# A minibinder against peptide chain release factor 1

The starting design is a 70-residue helical minibinder that lays its first helix against peptide chain release factor 1 from Planctomycetaceae, with further contacts from a loop and its third helix. Every structure and change in binding described here is predicted, not measured.

Starting design: SPMTLEERRLRKAVFLEMARSRAASGEEAAEHAQKAVAIFDELKRRGHPLKLQIGPEEEEKLRRTARSGQ

Target sequence: MMAAIDSDRELSGKTHPACCNLELLLKDCQIEHVRRSGPGGQHRNKVETGVVIKHIPTNIRGEASERRQQGRNRSIALFRLRVNLALGYRISEISESPSLLWQRRIMNGTLKVNSEHDEFPALLAEALDTIFYYQFDIKAASQFLSCSSSQLIKFLKKEPRAFSTINQRRLEAGLHPLK

Modelled complex:
Amino acid sequence: MMAAIDSDRELSGKTHPACCNLELLLKDCQIEHVRRSGPGGQHRNKVETGVVIKHIPTNIRGEASERRQQGRNRSIALFRLRVNLALGYRISEISESPSLLWQRRIMNGTLKVNSEHDEFPALLAEALDTIFYYQFDIKAASQFLSCSSSQLIKFLKKEPRAFSTINQRRLEAGLHPLK
Amino acid sequence: SPMTLEERRLRKAVFLEMARSRAASGEEAAEHAQKAVAIFDELKRRGHPLKLQIGPEEEEKLRRTARSGQ
Repeated sequence: MMAAIDSDRELSGKTHPACCNLELLLKDCQIEHVRRSGPGGQHRNKVETGVVIKHIPTNIRGEASERRQQGRNRSIALFRLRVNLALGYRISEISESPSLLWQRRIMNGTLKVNSEHDEFPALLAEALDTIFYYQFDIKAASQFLSCSSSQLIKFLKKEPRAFSTINQRRLEAGLHPLK
Repeated sequence: SPMTLEERRLRKAVFLEMARSRAASGEEAAEHAQKAVAIFDELKRRGHPLKLQIGPEEEEKLRRTARSGQ
């Protein structure tokens, strides 16, 4: 039986949960299976193929119920959880250099990743932690990350919630919004 | 040669001071630029010139800002 984790407790170590290996991440999660939304209600055998994954330390979740197979919904829910962790949880410090994952995705100052790729949530978390560390100065963040400011902006736009959040924080800090 | 842990911490710091300089004006901007230049020059002395991150035009602008407070 997993003891309740204090929601204010800072995670041990310096690795963002969206960047952790999936086995380590899942040790901190509760997985719940739920009935799929839609027609077929209580008059049929219940089919609990929907999946909710909650990261206990942050209370952040990912969920999926749109597929027929529980295994597919679990994969989608885990991906969504990692994106939501990247958006919703900040590590206050950053590493002394970009991660090896980040470095592998840089080619001539260009960041190459599809927003549906399994590596995307980890890259998003790293980018957001770096931008927050440098107080929303995109130039400073991109210099640390070894990419151009325009490439970092293009990357943020792959997740509109991230782009919107950064622009809100820039406006609050008296900076011009990113285009 | 690879950067030491201390040198990687200095790299983070140079970009932080540059960000602080850009967010400020007048004497405060110059003071942050002076700190950034000092760290940047120390990393160069240790063999880490940050040429991929800070080009000649940006370096000159940073040094001009640092000089404006002297």

Along the binder's first helix, Leu5, Arg8, Arg9 and Arg11 gather around target Glu96. Binder Lys12, Phe15 and Leu16 meet a patch containing target Tyr134 and Phe144, while binder Ala19 and Arg22 reach target Asp137. Binder Gln53 and Glu58 both contact target Gln143. All substitutions are in the binder, and each variant is made from and compared with the parent, the best design so far.

## Phenylalanine 15 to glutamine, glutamate 58 to tryptophan

Phe15 rests against target Tyr134, Gln143 and Phe144, while Glu58 forms a salt bridge with target Lys139 and a hydrogen bond with Gln143. What happens with glutamine and tryptophan in their places?

The variant comes out far behind in the prediction, with no reliable placement on the target. Losing either the aromatic packing or the charge pair could be responsible.

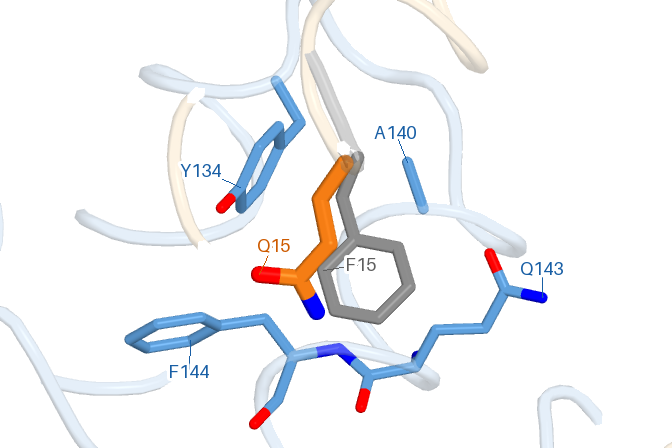
Phenylalanine 15 (gray) to glutamine (orange), overlaid on the parent's pose, with target Tyr134, Gln143 and Phe144 (blue). In every panel, a dashed line is a polar contact in that particular model; the text counts only contacts that most of the models share.

## Arginine 11 to tyrosine

Arg11 hydrogen-bonds to the backbone of target Glu96 and lies against Ser97. How does tyrosine compare?

It falls far behind, and the modelled binder finds no settled position. A rigid, neutral ring probably cannot reproduce arginine's flexible reach and hydrogen bonding.

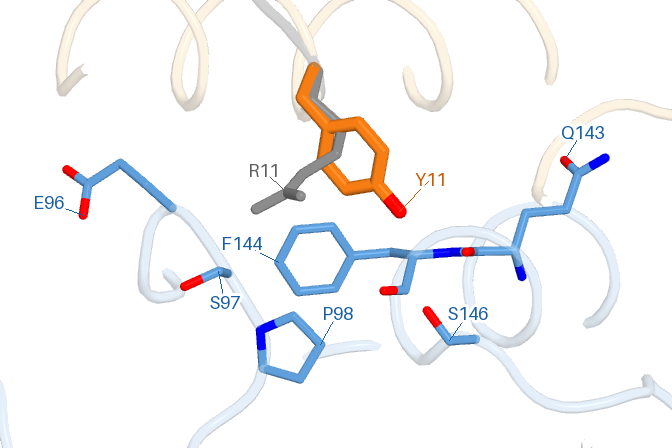
Arginine 11 to tyrosine on the parent's pose, near target Glu96, Ser97 and Phe144.

## Methionine 18 to leucine, isoleucine 39 to alanine

Met18 only grazes target Gln143, and Ile39, in the second helix, has no lasting target contact. What do leucine and alanine do here?

The prediction puts the pair far behind and leaves the docking uncertain. The contacts do not explain this, though the binder's own packing may suffer.

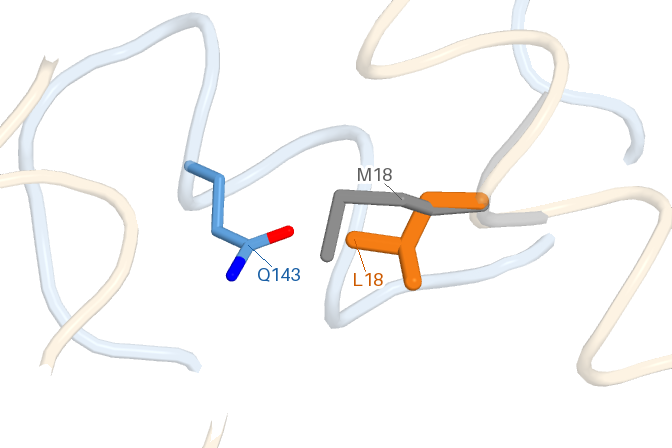
Methionine 18 to leucine on the parent's pose, beside target Gln143.

## Arginine 11 to tyrosine, glutamate 58 to aspartate

Arg11 touches target Glu96 and Ser97, and Glu58 reaches target Lys139 and Gln143. What if tyrosine at 11 comes with a shorter acid at 58?

This variant comes out far behind, without a dependable modelled pose. Tyr11 does that alone, so the aspartate's effect is unknown.

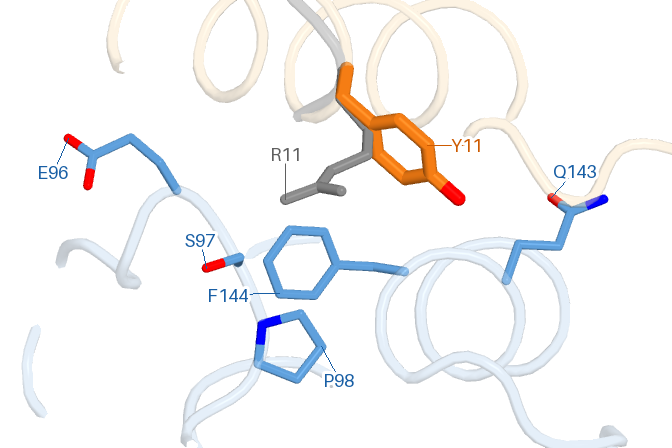
Arginine 11 to tyrosine on the parent's pose, with target Glu96, Ser97 and Gln143.

## Lysine 35 to arginine

Lys35 sits in the second helix and makes no consistent contact with the target. What follows from exchanging it for another positive residue, arginine?

The variant comes out far ahead in the prediction and becomes the parent. Arg35 has no steady target partner either, and binder Arg11 loses its hydrogen bond to the target's Glu96 backbone. The contacts leave the gain unexplained; an effect on the binder's fold is one possibility.

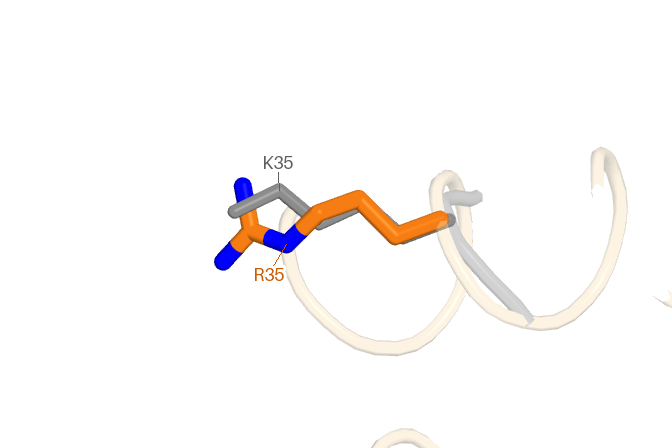
Lysine 35 to arginine, with no target residue near enough to draw.

## Alanine 19 to lysine

Ala19 sits against target Asp137. How does a long, positive lysine fare beside this acid?

It lands far behind in the prediction, with no trustworthy pose. Although the charges are complementary, the space probably suits only a small side chain.

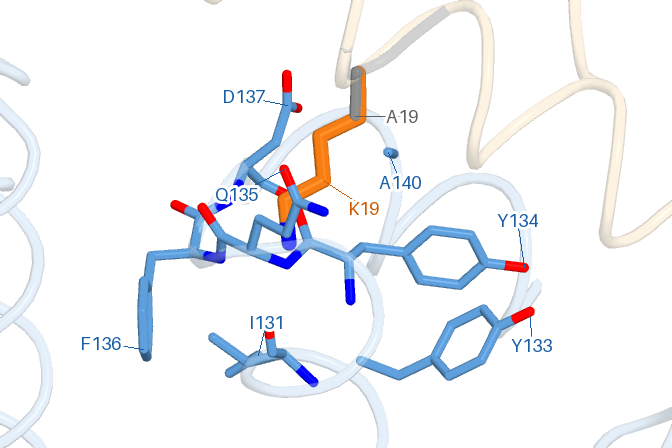
Alanine 19 to lysine on the parent's pose, among target Tyr134, Asp137 and Ala140.

## Arginine 8 to aspartate

Arg8 lies against target Glu96. What does reversing its charge with aspartate do?

The prediction places the variant far behind. The binder shifts, and Asp8 only brushes target Glu96 and Ser97. The short acid likely loses packing and is repelled by the glutamate.

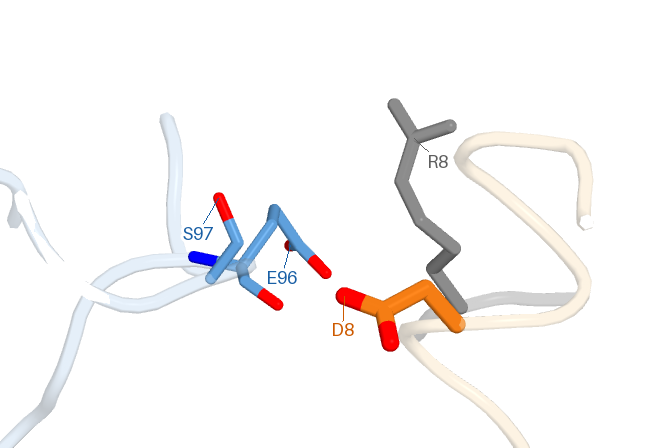
Arginine 8 to aspartate near target Glu96 and Ser97, with the parent laid onto the variant's pose.

## Glutamine 53 to serine, glutamate 58 to arginine

Gln53, in the loop, packs against target Gln143 and hydrogen-bonds to it through its own backbone. Glu58 also hydrogen-bonds to Gln143. How do serine and arginine compare?

They come out far behind, and no clear pose is predicted. Serine may lose packing, or Arg58 may repel nearby target Lys139.

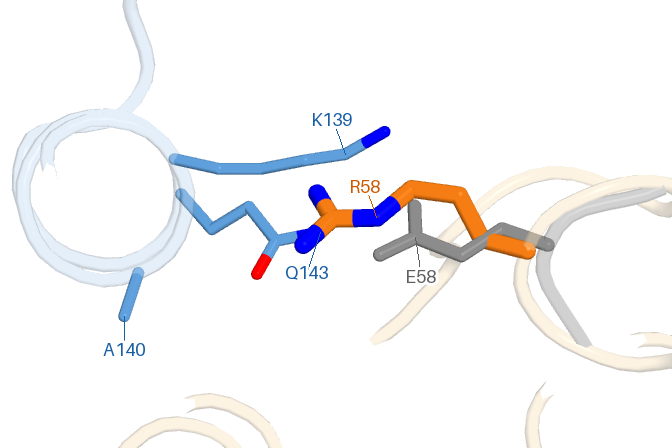
Glutamate 58 to arginine on the parent's pose, with target Lys139, Ala140 and Gln143.

## Leucine 16 to lysine, arginine 22 to asparagine

Leu16 leans on target Tyr133 and Tyr134, while Arg22 forms a salt bridge with target Asp137 and touches Lys139. What do lysine and asparagine bring?

The variant drops far behind in the prediction and cannot be placed reliably. A charge in a hydrophobic contact and a lost salt bridge are both plausible causes.

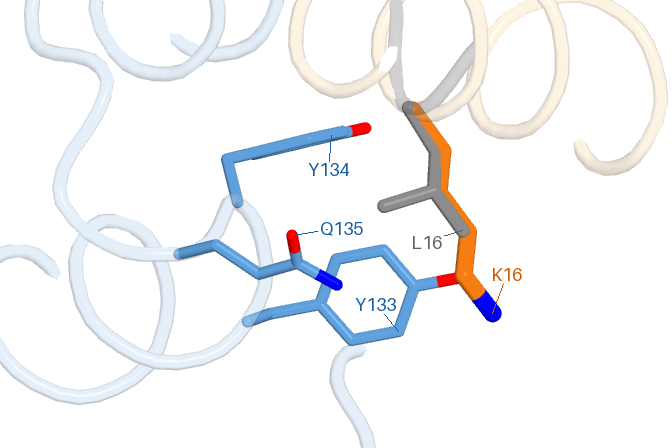
Leucine 16 to lysine on the parent's pose, with target Tyr133, Tyr134 and Gln135.

## Arginine 20 to lysine, isoleucine 54 to lysine

Arg20, in the first helix, just reaches target Gln135, and Ile54, in the loop, skims target Gln143. What if both become lysine?

The result is far behind, with the predicted docking unresolved. Such light contacts explain little, although Ile54 might help anchor the binder's loop.

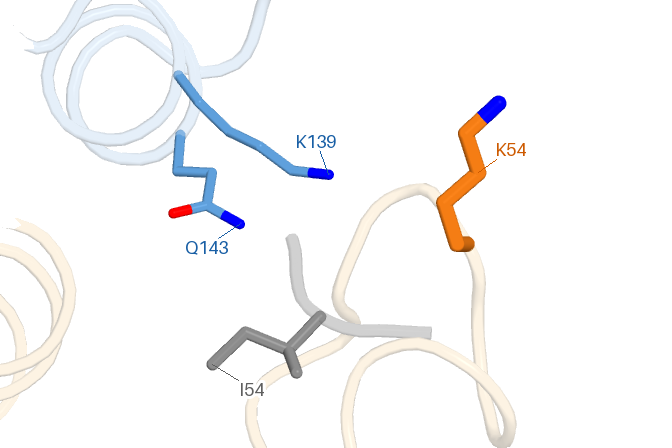
Isoleucine 54 to lysine on the parent's pose, near target Lys139 and Gln143.

## Arginine 20 to glutamate, glutamate 58 to histidine

Arg20 grazes target Gln135, and Glu58 hydrogen-bonds to target Gln143. How do glutamate and histidine fare?

Together they come out far behind in the prediction, lacking a settled pose. Both alter charge near the interface, which may matter, but their effects cannot be separated.

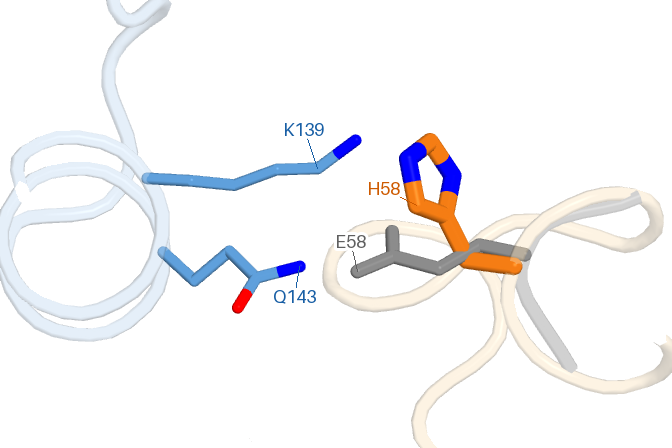
Glutamate 58 to histidine on the parent's pose, near target Lys139 and Gln143.

## Leucine 10 to methionine, histidine 48 to glutamine

Neither Leu10, in the first helix, nor His48, in a loop, keeps contact with the target. What happens with methionine and glutamine?

The variant comes out ahead in the prediction, and both substitutions join Arg35 in the new parent. Neither new residue steadily touches the target, but binder Arg11 now packs against target Phe144. That indirect adjustment may contribute, though neither substitution can be credited alone.

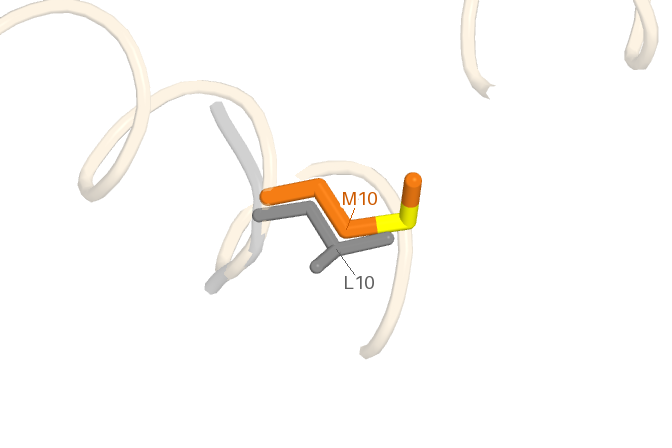
Leucine 10 to methionine, with no target residue near enough to draw.

## Glutamine 53 to leucine, glutamate 58 to leucine

Gln53 and Glu58 both engage target Gln143. What if each becomes a hydrophobic leucine?

The prediction leaves this variant far behind. The binder sits differently: Leu53 meets target Tyr133, Leu58 meets target Gln135, Asp137 and Leu175, and their backbones hydrogen-bond to Gln135 and Asp137 respectively. These contacts apparently do not make up for the parent's arrangement.

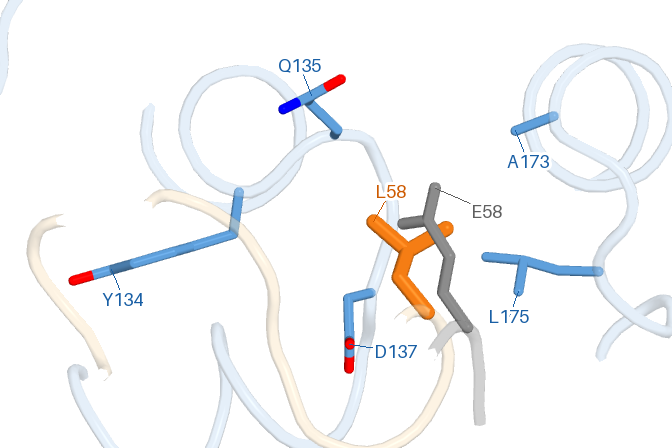
Glutamate 58 to leucine near target Gln135, Asp137 and Leu175, with the parent laid onto the variant's pose.

## Lysine 12 to tryptophan, leucine 16 to valine

Lys12 forms a salt bridge with target Glu93, hydrogen-bonds to Ile94's backbone and packs against Ile94, Tyr133 and Phe144; its own backbone bonds to target Tyr134. Binder Leu16 touches both tyrosines. How do tryptophan and valine compare?

They fall far behind, with no convincing modelled pose. Tryptophan cannot form the salt bridge and may crowd the site, while valine may be too short.

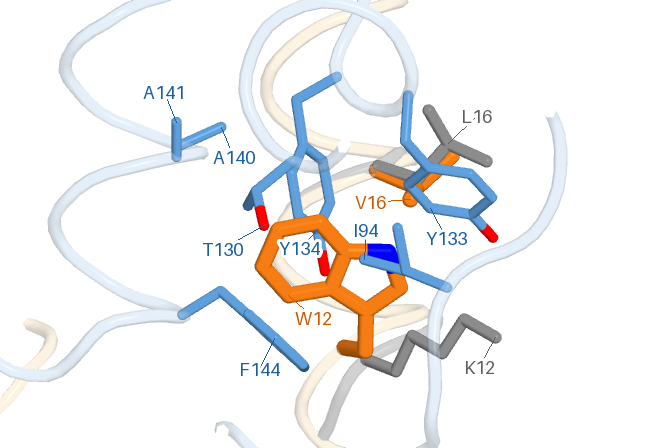
Lysine 12 to tryptophan and leucine 16 to valine on the parent's pose, with target Ile94, Tyr133, Tyr134 and Phe144.

## Arginine 20 to phenylalanine

Arg20 makes only glancing contact with target Gln135. What does an aromatic ring do here?

Phenylalanine comes out far behind in the prediction, its placement uncertain. The faint contact does not account for this; arginine's charge or its role within the binder might.

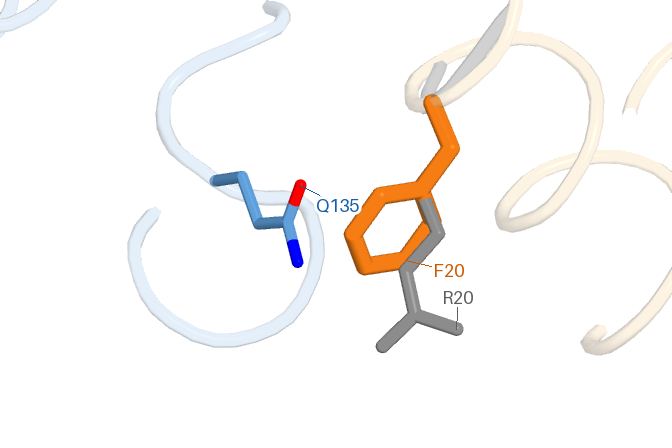
Arginine 20 to phenylalanine on the parent's pose, beside target Gln135.

## Arginine 22 to histidine, glutamine 53 to tyrosine

Arg22 pairs with target Asp137 and touches Lys139, while binder Gln53 lies against target Gln143. What changes with histidine and tyrosine?

In the prediction, the variant is far behind. His22 makes a hydrogen bond to Asp137 in place of the salt bridge, and Tyr53 keeps the backbone bond to Gln143 but not the packing. Binder Arg11 also leaves target Gln143 and Phe144 for Glu96 and Ser97. Several losses may add up.

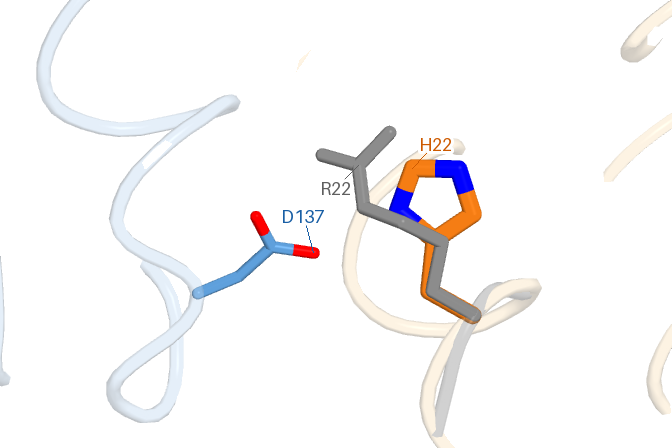
Arginine 22 to histidine beside target Asp137, with the parent laid onto the variant's pose.

## Phenylalanine 15 to serine

Phe15 nestles among target Tyr134, Ala140, Gln143 and Phe144. How does a small, polar serine fare?

It comes out far behind, and no reliable pose is predicted. As this substitution stands alone, it suggests that the ring's packing anchors the interface, consistent with the earlier Gln15 variant.

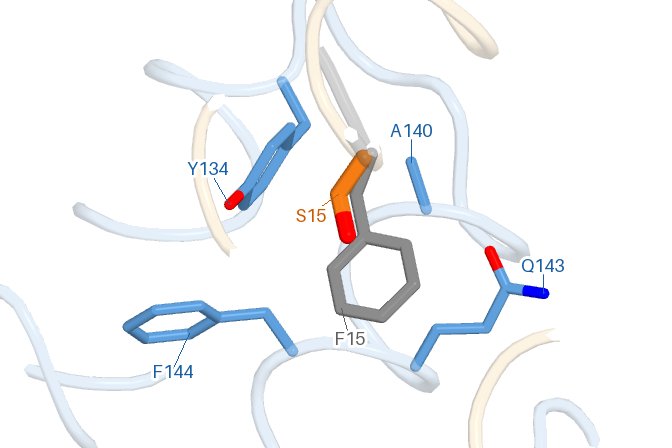
Phenylalanine 15 to serine on the parent's pose, with target Tyr134, Ala140, Gln143 and Phe144.

## Arginine 20 to serine

Arg20 lightly brushes target Gln135. What happens with serine, which is polar but short and neutral?

The prediction puts it far behind, without a settled pose. Every variant replacing Arg20 trails, which suggests a role that its target contact does not reveal.

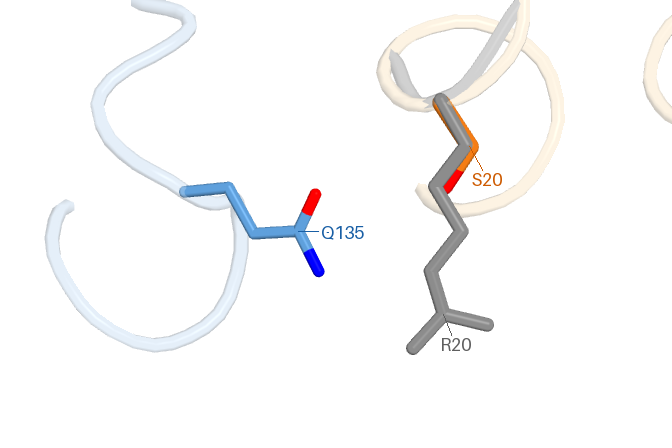
Arginine 20 to serine on the parent's pose, beside target Gln135.

## The resulting design and what the target wants

The best design carries lysine 35 to arginine, leucine 10 to methionine and histidine 48 to glutamine. It comes out far ahead of the start in the prediction, with a confidently modelled interface.

Its sequence: SPMTLEERRMRKAVFLEMARSRAASGEEAAEHAQRAVAIFDELKRRGQPLKLQIGPEEEEKLRRTARSGQ

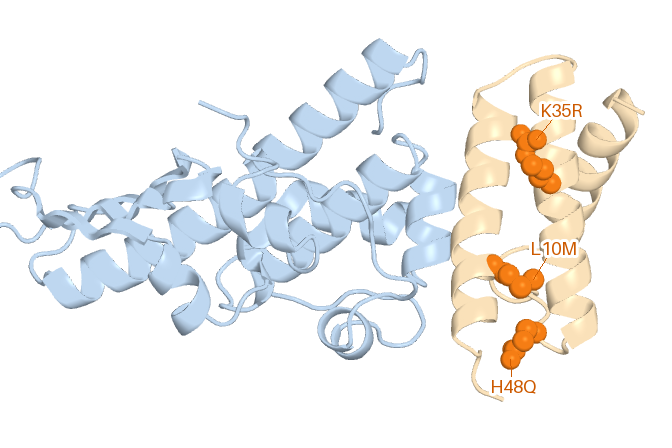
The final complex, with the target pale blue, the binder pale orange and side chains that differ from the start as orange spheres.

The predictions favor an interface carried by the binder's first helix. At its centre are aromatic Phe15 and hydrophobic Leu16, on the patch formed by target Tyr133, Tyr134 and Phe144, with small Ala19 alongside. Long, positive side chains meet the target's acids: binder Arg8 and Arg9 at target Glu96, Lys12 at Glu93, and Arg22 at Asp137. Binder Arg11 hydrogen-bonds to target Ser146 and the backbone of Gln143 and Phe144. Polar Gln53 and Glu58 of the binder hold target Gln143, though neither is tested alone.

The predictions disfavor an acid at binder position 8, tyrosine at 11, a small polar residue at 15, lysine at 19 and the replacement of Arg20. They favor keeping the contact face intact, since both gains come from positions with no lasting target contact.